User: The target is TsaE, a tRNA threonylcarbamoyladenosine biosynthesis protein from Alphaproteobacteria, and the binder is a 66-residue minibinder.

Target sequence: MNISHVQLENENDTVRFAKIVGQLAQAGDFIALYGDLGAGKTTFARGLIQDLLGPPTEVPSPTFTLLQTYDAPNFQIYHFDLYRLKSPDEVWELGWEEIGVGVTLCEWPENAGEYLPAKRLEIHLEQDAAGRMAVLRAIGYEGAQNPWKERLIAIKHHFI

Starting binder: SPEIARERKNYGGMYKDVGKYPGLTEEDKKELRAIIREMENAKNSAEIFAILKKFLAFYDRADARQ

This is the structural model for those sequences.
Amino acid sequence: MNISHVQLENENDTVRFAKIVGQLAQAGDFIALYGDLGAGKTTFARGLIQDLLGPPTEVPSPTFTLLQTYDAPNFQIYHFDLYRLKSPDEVWELGWEEIGVGVTLCEWPENAGEYLPAKRLEIHLEQDAAGRMAVLRAIGYEGAQNPWKERLIAIKHHFI
Amino acid sequence: SPEIARERKNYGGMYKDVGKYPGLTEEDKKELRAIIREMENAKNSAEIFAILKKFLAFYDRADARQ
Repeated sequence: MNISHVQLENENDTVRFAKIVGQLAQAGDFIALYGDLGAGKTTFARGLIQDLLGPPTEVPSPTFTLLQTYDAPNFQIYHFDLYRLKSPDEVWELGWEEIGVGVTLCEWPENAGEYLPAKRLEIHLEQDAAGRMAVLRAIGYEGAQNPWKERLIAIKHHFI
Repeated sequence: SPEIARERKNYGGMYKDVGKYPGLTEEDKKELRAIIREMENAKNSAEIFAILKKFLAFYDRADARQ
């Protein structure tokens, strides 16, 4: 299973979904967050980070700073927002070489161009007037070594 | 619009992955091609969302038969 999906009825569902994903995150994970402005990408990232670090943790949006980092108990979290990135090459000025070390949450990953990691989890946050959903895709994991196969099943089961 | 083009690009990989499932019937393949055509012709975000829900329902049925 490389694809999973969940229905998100409200913002609290996005936060709950993020907490479940964060509880299963492992060092080396790259999580690419797709969706239009207002789709819930920052809400997802904040929910995940606050759950792992504790509720009083401030998680400012990195839209202008492009990167914020957090020391979670078992790994660092790198929260990128590439919306304002001027060219893909600028990722290297942000410490992009560190993305294989901890857990990376990347908003607007399409702006990384060719530097987007070949192995990643994609989360597509989709919405319209009637509702919202998340579509999860594990990318670039071929053969028996897909670390997301069982985790995608677990995410769906825990969320329901 | 740019958002429509991006959504189409994002989901092409999903359709390719599902299209490789060894248990797809000829009816499944017809249904998948029809869904892909609908996405190619989508005009707005509401149509994209509805077509995506149709695809995910198809995926769940096809995956259950694997």

What is the site like?

Expert: It lies mostly on the target's β-strands, where nonpolar I3, M133 and V135 sit among H5, H124, E126 and R137, with D36 on a nearby loop. All structures and binding outcomes here are computational estimates, and none has been measured.

User: What does D17K do in the binder's first helix?

Expert: D17 forms a salt bridge with target R137. The mutant is predicted to bind far worse, so the starting design stays. The model cannot place it reliably, but lysine probably turns an attraction to the arginine into repulsion.

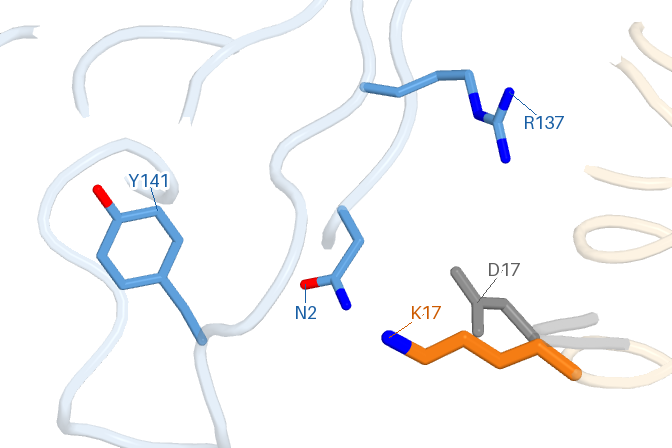
D17K near target N2, R137 and Y141, with the old side chain gray, the new one orange and target residues blue. Each close-up shows one of several predicted models, with close polar atoms joined by dashes; the text goes by what most predictions agree on, which may be fewer bonds.

User: And L56H, in the third helix?

Expert: L56 rests against target H5, M133 and V135. Histidine is strongly disfavored by the calculation and is dropped. No dependable pose emerges; a polar ring may suit this largely nonpolar patch poorly.

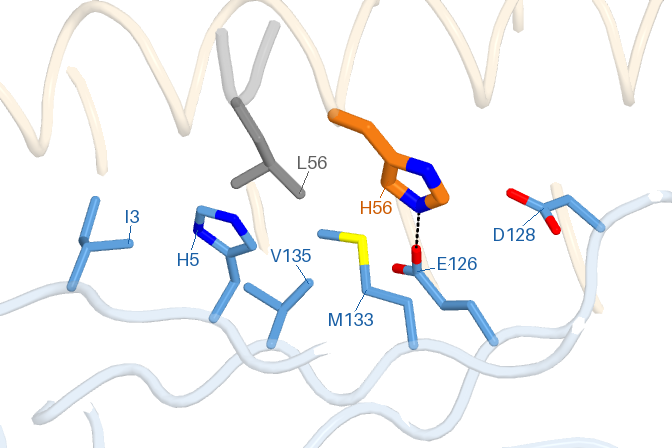
L56H with target residues including H5, M133 and V135.

User: What about E7R?

Expert: E7, in the first helix, lies close to another negative charge, target E126. The mutation is expected to enhance affinity greatly, making this the best design so far. R7 forms salt bridges with target D36 and E126, so the likely gain is repulsion replaced by attraction. Binder M14 also reaches target H124, and binder D17 gains a hydrogen bond to target N2.

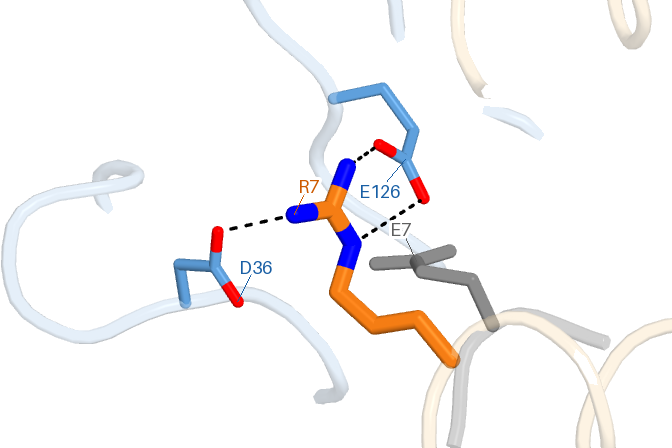
E7R beside target D36 and E126.

User: With R7 in place, how does A46M fare?

Expert: A46, in the third helix, only grazes target D128. Methionine is predicted to impair binding and is not kept. It makes the same marginal contact, so the contacts leave the decline unexplained.

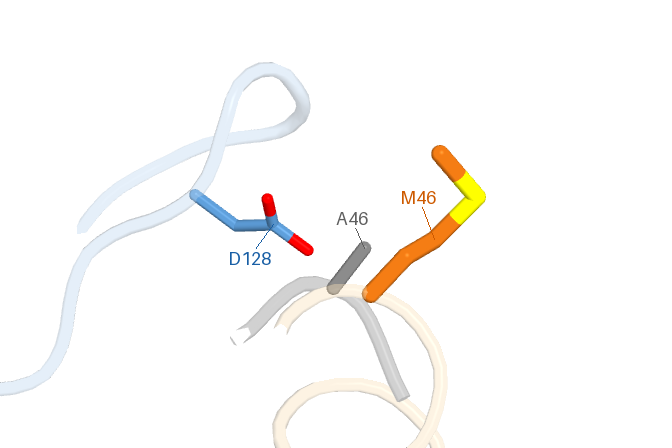
A46M near target D128.

User: What happens with Y59E?

Expert: Y59, in the third helix, lies against target I3 and hydrogen-bonds to the backbone of N2 and I3. By the model, this mutant is less likely to bind, so tyrosine stays. Glutamate still meets I3 but lacks those hydrogen bonds, and binder D17 loses its bond to N2. The hold on the target's N-terminus probably loosens.

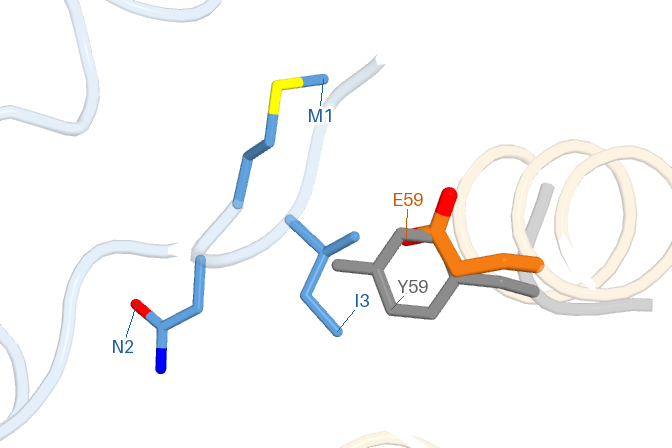
Y59E with target M1, N2 and I3.

User: And R6A?

Expert: In the best design so far, R6 in the first helix leans on target E110 and forms a salt bridge with it. Predicted binding is about the same with alanine, and R6 is retained. A6 has no lasting target contact, which suggests that the bridge adds little.

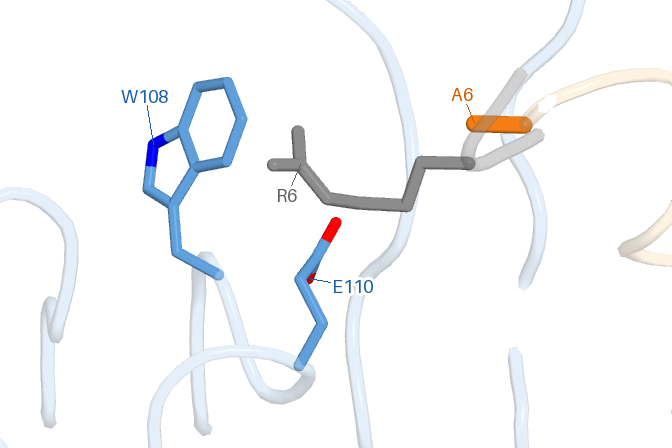
R6A near target W108 and E110.

User: What does R7T do?

Expert: R7 pairs with target D36 and E126. Threonine is expected to reduce affinity, so arginine remains. T7 merely brushes E126, and binder M14 loses target H124, although binder Y11 gains V135. A short, neutral side chain presumably cannot replace the salt bridges.

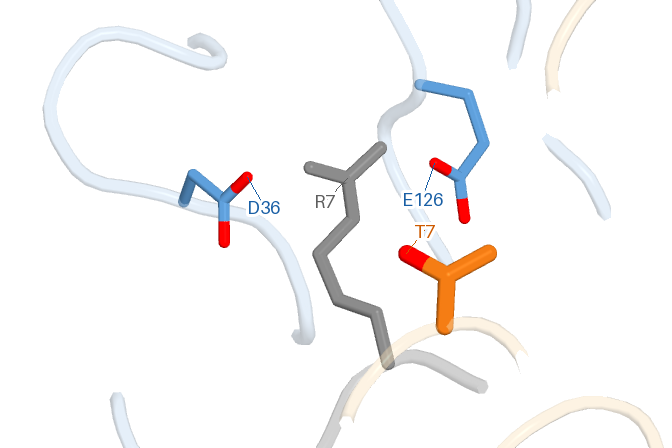
R7T beside target D36 and E126.

User: How about R6K+D17Y+A46G?

Expert: On the target, R6 pairs with E110, D17 bonds to N2 and R137, and A46 skims D128. The calculation strongly disfavors the combination, and it is discarded. K6 has no steady partner, and G46 still skims D128. Y17 meets target I3 and hydrogen-bonds to the M1 backbone, but the R137 salt bridge is gone. That loss is a plausible cause, and glycine can destabilize a helix, though the effects cannot be separated.

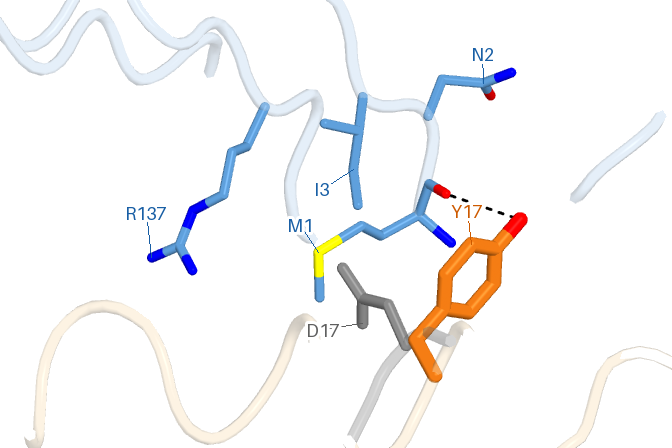
D17Y with target M1, N2, I3 and R137.

User: What about L56N?

Expert: L56 covers target H5, M133 and V135. The mutant is predicted to bind much worse, and leucine stays. Asparagine keeps H5 and hydrogen-bonds to target K156, but leaves M133 and V135. The pose shifts, with binder R6 losing target E110 and binder N10 losing target Y34. Together with L56H, this suggests that the position needs a nonpolar side chain.

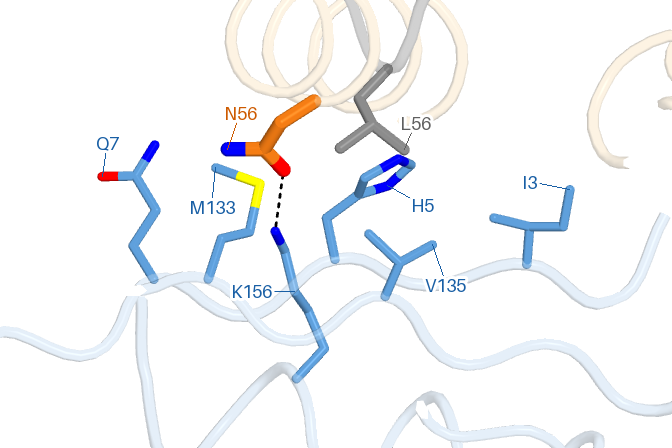
L56N with target residues including H5, M133, V135 and K156.

User: And D17N?

Expert: D17 has a hydrogen bond to target N2 and a salt bridge to R137. Asparagine is expected to reduce affinity sharply and is rejected. It hardly reaches R137, and binder R7 sits less snugly against target D36. Since asparagine is nearly the size of aspartate, the negative charge is probably what matters.

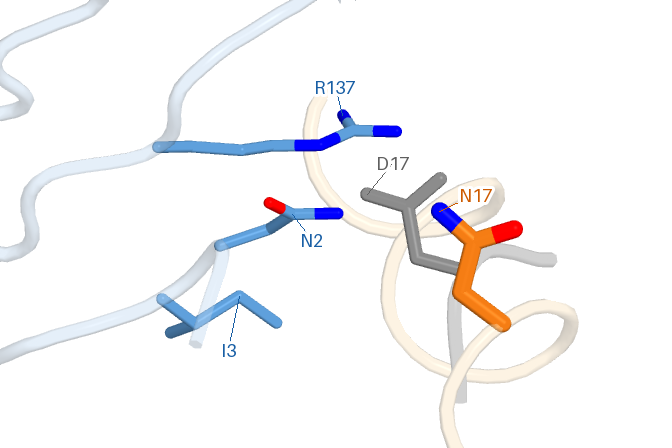
D17N near target N2, I3 and R137.

User: What comes of L52F+K53Y+Y59L, all in the third helix?

Expert: L52 touches target E126 and M133, K53 lies along M133, and Y59 engages N2 and I3. The model finds this mutant far less likely to bind, so none of its mutations is kept. Its placement is too uncertain to assign contacts. Crowding near M133 or loss of the tyrosine's hydrogen bonds could contribute, but no one mutation can be blamed.

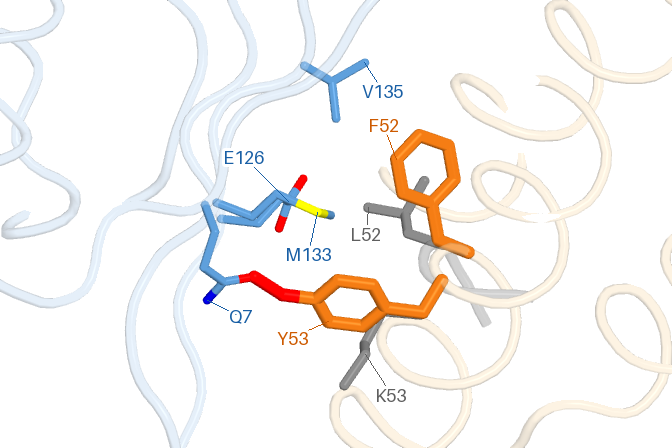
L52F+K53Y with target Q7, E126, M133 and V135.

User: And N10I+K16R+K43E?

Expert: N10, in the first helix, contacts target Y34 and H124, while K16 in that helix and K43 in a loop have no steady target partner. The combination is predicted to improve binding and becomes the best design so far. I10 rests on Y34 alone, R16 and E43 stay off the interface, and some contacts elsewhere lapse, including binder M14 with target V135. Isoleucine may suit the aromatic ring better, but the gain can be credited only to the set.

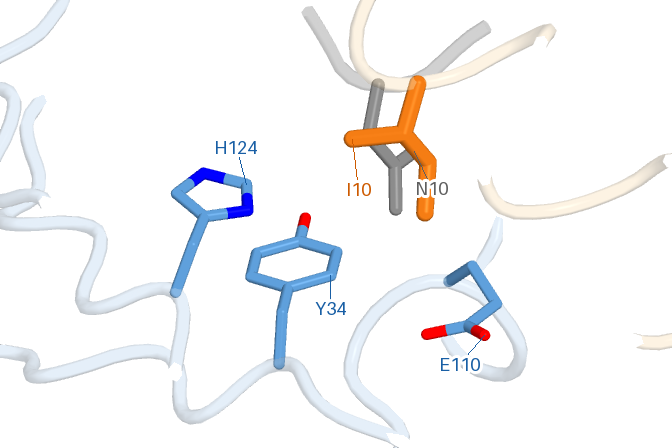
N10I near target Y34, E110 and H124.

User: On that design, what does Y15M do?

Expert: Y15, in the first helix, makes no persistent target contact. Methionine is favored by the calculation and is carried forward. It also stays off the target, while neighboring M14 regains target V135 and binder L52 loses target E126. The benefit may be indirect, through how the helices settle.

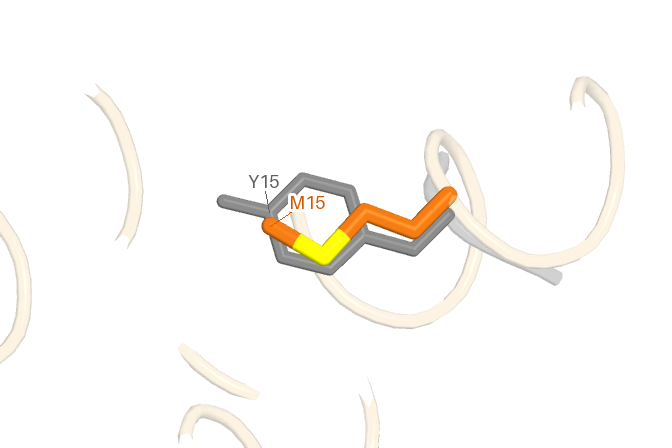
Y15M, with no target residue close enough to be drawn.

User: What about E3R?

Expert: E3, early in the first helix, sits near the like charge of target D36. Expected affinity is essentially unchanged, so E3 stays. R3 lies against target W108 and forms no salt bridge, which may be why this charge reversal differs from E7R.

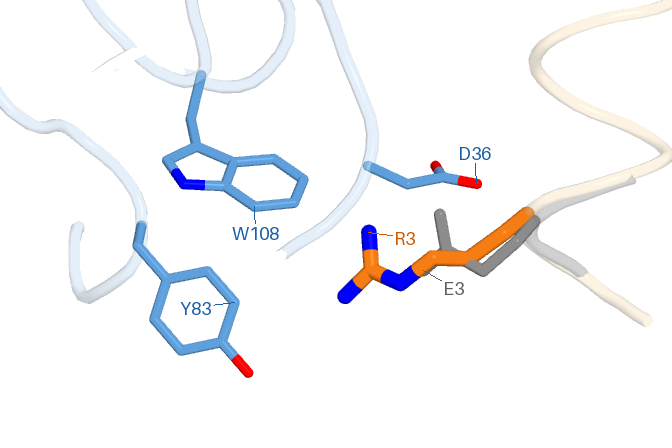
E3R with target D36, Y83 and W108.

User: How does R7N+L52A+K53F fare?

Expert: R7 bridges target D36 and E126, L52 now contacts M133 and V135, and K53 touches M133. These mutations are predicted to impair binding severely and are dropped. N7 only grazes the acidic pair, A52 loses steady contact, and F53 scarcely reaches target Q7 and M133. Losing both charge pairing and nonpolar contact probably outweighs a new salt bridge from binder D60 to target K156.

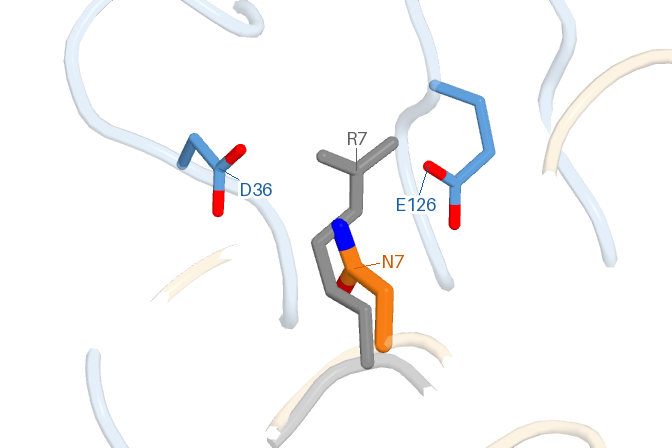
R7N beside target D36 and E126.

User: And Y59R?

Expert: Y59 now lies against target M1 and I3, keeping its hydrogen bonds to the N2 and I3 backbone. With arginine the design is predicted to bind far worse, so tyrosine remains. R59 only brushes M1 and N2, and binder F55 loses target I3. As with glutamate, a flexible charged side chain seems unable to replace the ring and its hydroxyl.

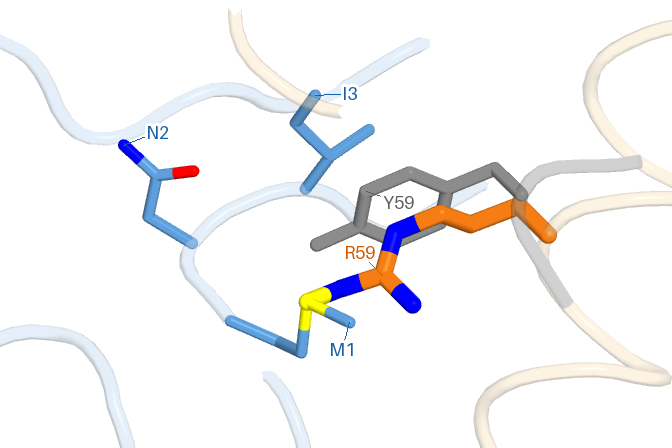
Y59R with target M1, N2 and I3.

User: What does D17M do?

Expert: D17 lies against target R137 in a salt bridge. The calculation disfavors methionine, and aspartate is kept. M17 finds no stable target contact, again pointing to the value of a negative charge here.

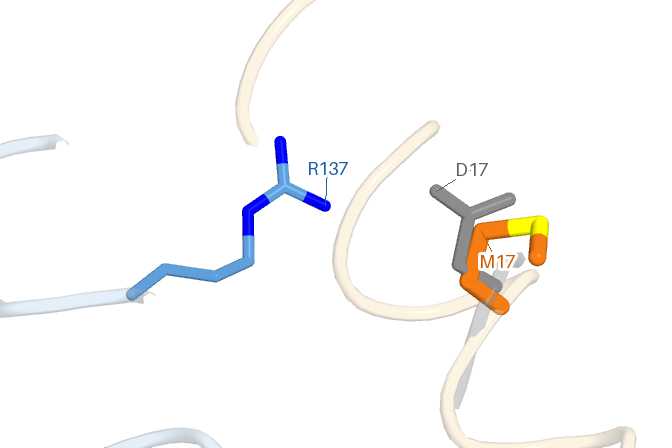
D17M near target R137.

User: What about M14Y+Y59R+D60L?

Expert: M14, in the first helix, nestles among target I3, H124, V135 and R137. Y59 holds the target's N-terminus, and D60 beside it hydrogen-bonds to target H5. By the model, the mutant is much less likely to bind, and it is set aside. There is no trustworthy pose to inspect. Y59R alone is strongly disfavored, so this says little about M14Y or D60L.

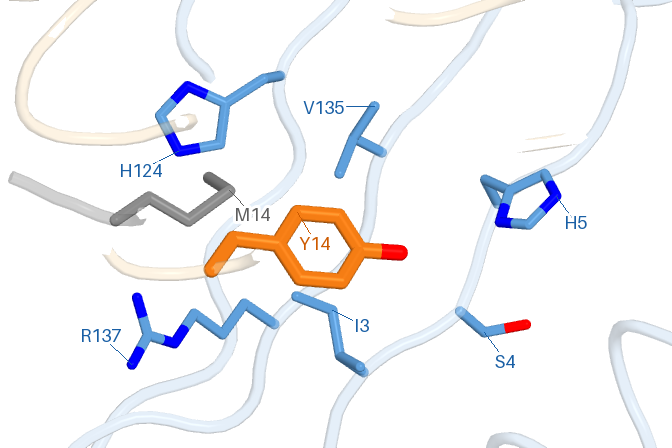
M14Y with target residues including I3, H124, V135 and R137.

User: Which design is best overall, and what does this target want?

Expert: The best carries E7R+N10I+Y15M+K16R+K43E. It is predicted to bind far better than the start, with a confidently modelled interface.

Final binder: SPEIARRRKIYGGMMRDVGKYPGLTEEDKKELRAIIREMENAENSAEIFAILKKFLAFYDRADARQ

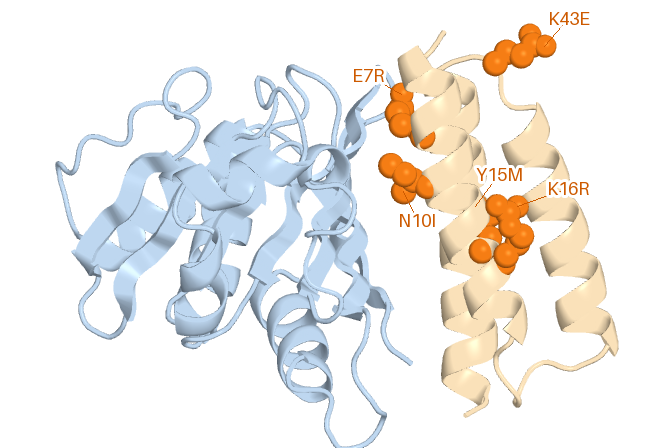
The whole final complex, with the target pale blue, the binder pale orange and side chains that differ from the start as orange spheres.

The predictions favor complementary charges on the binder's first helix: arginine at 7 for target D36 and E126, and aspartate at 17 for target R137. On the third helix they favor nonpolar leucine at 56, against target H5 and V135, and tyrosine at 59, which offers the target's N-terminus both a ring and hydrogen bonds.

Binder Y11, M14, F49 and L52 supply further modelled contact with the strands, though none is tested alone. Methionine is favored at 15, apparently indirectly, while I10 is supported only together with R16 and E43. Positions 3 and 6 each tolerate the single mutation tried.

The calculations argue against removing or reversing the charges of R7 and D17, putting a polar residue at 56, replacing Y59 with a charged one, or introducing methionine at 46.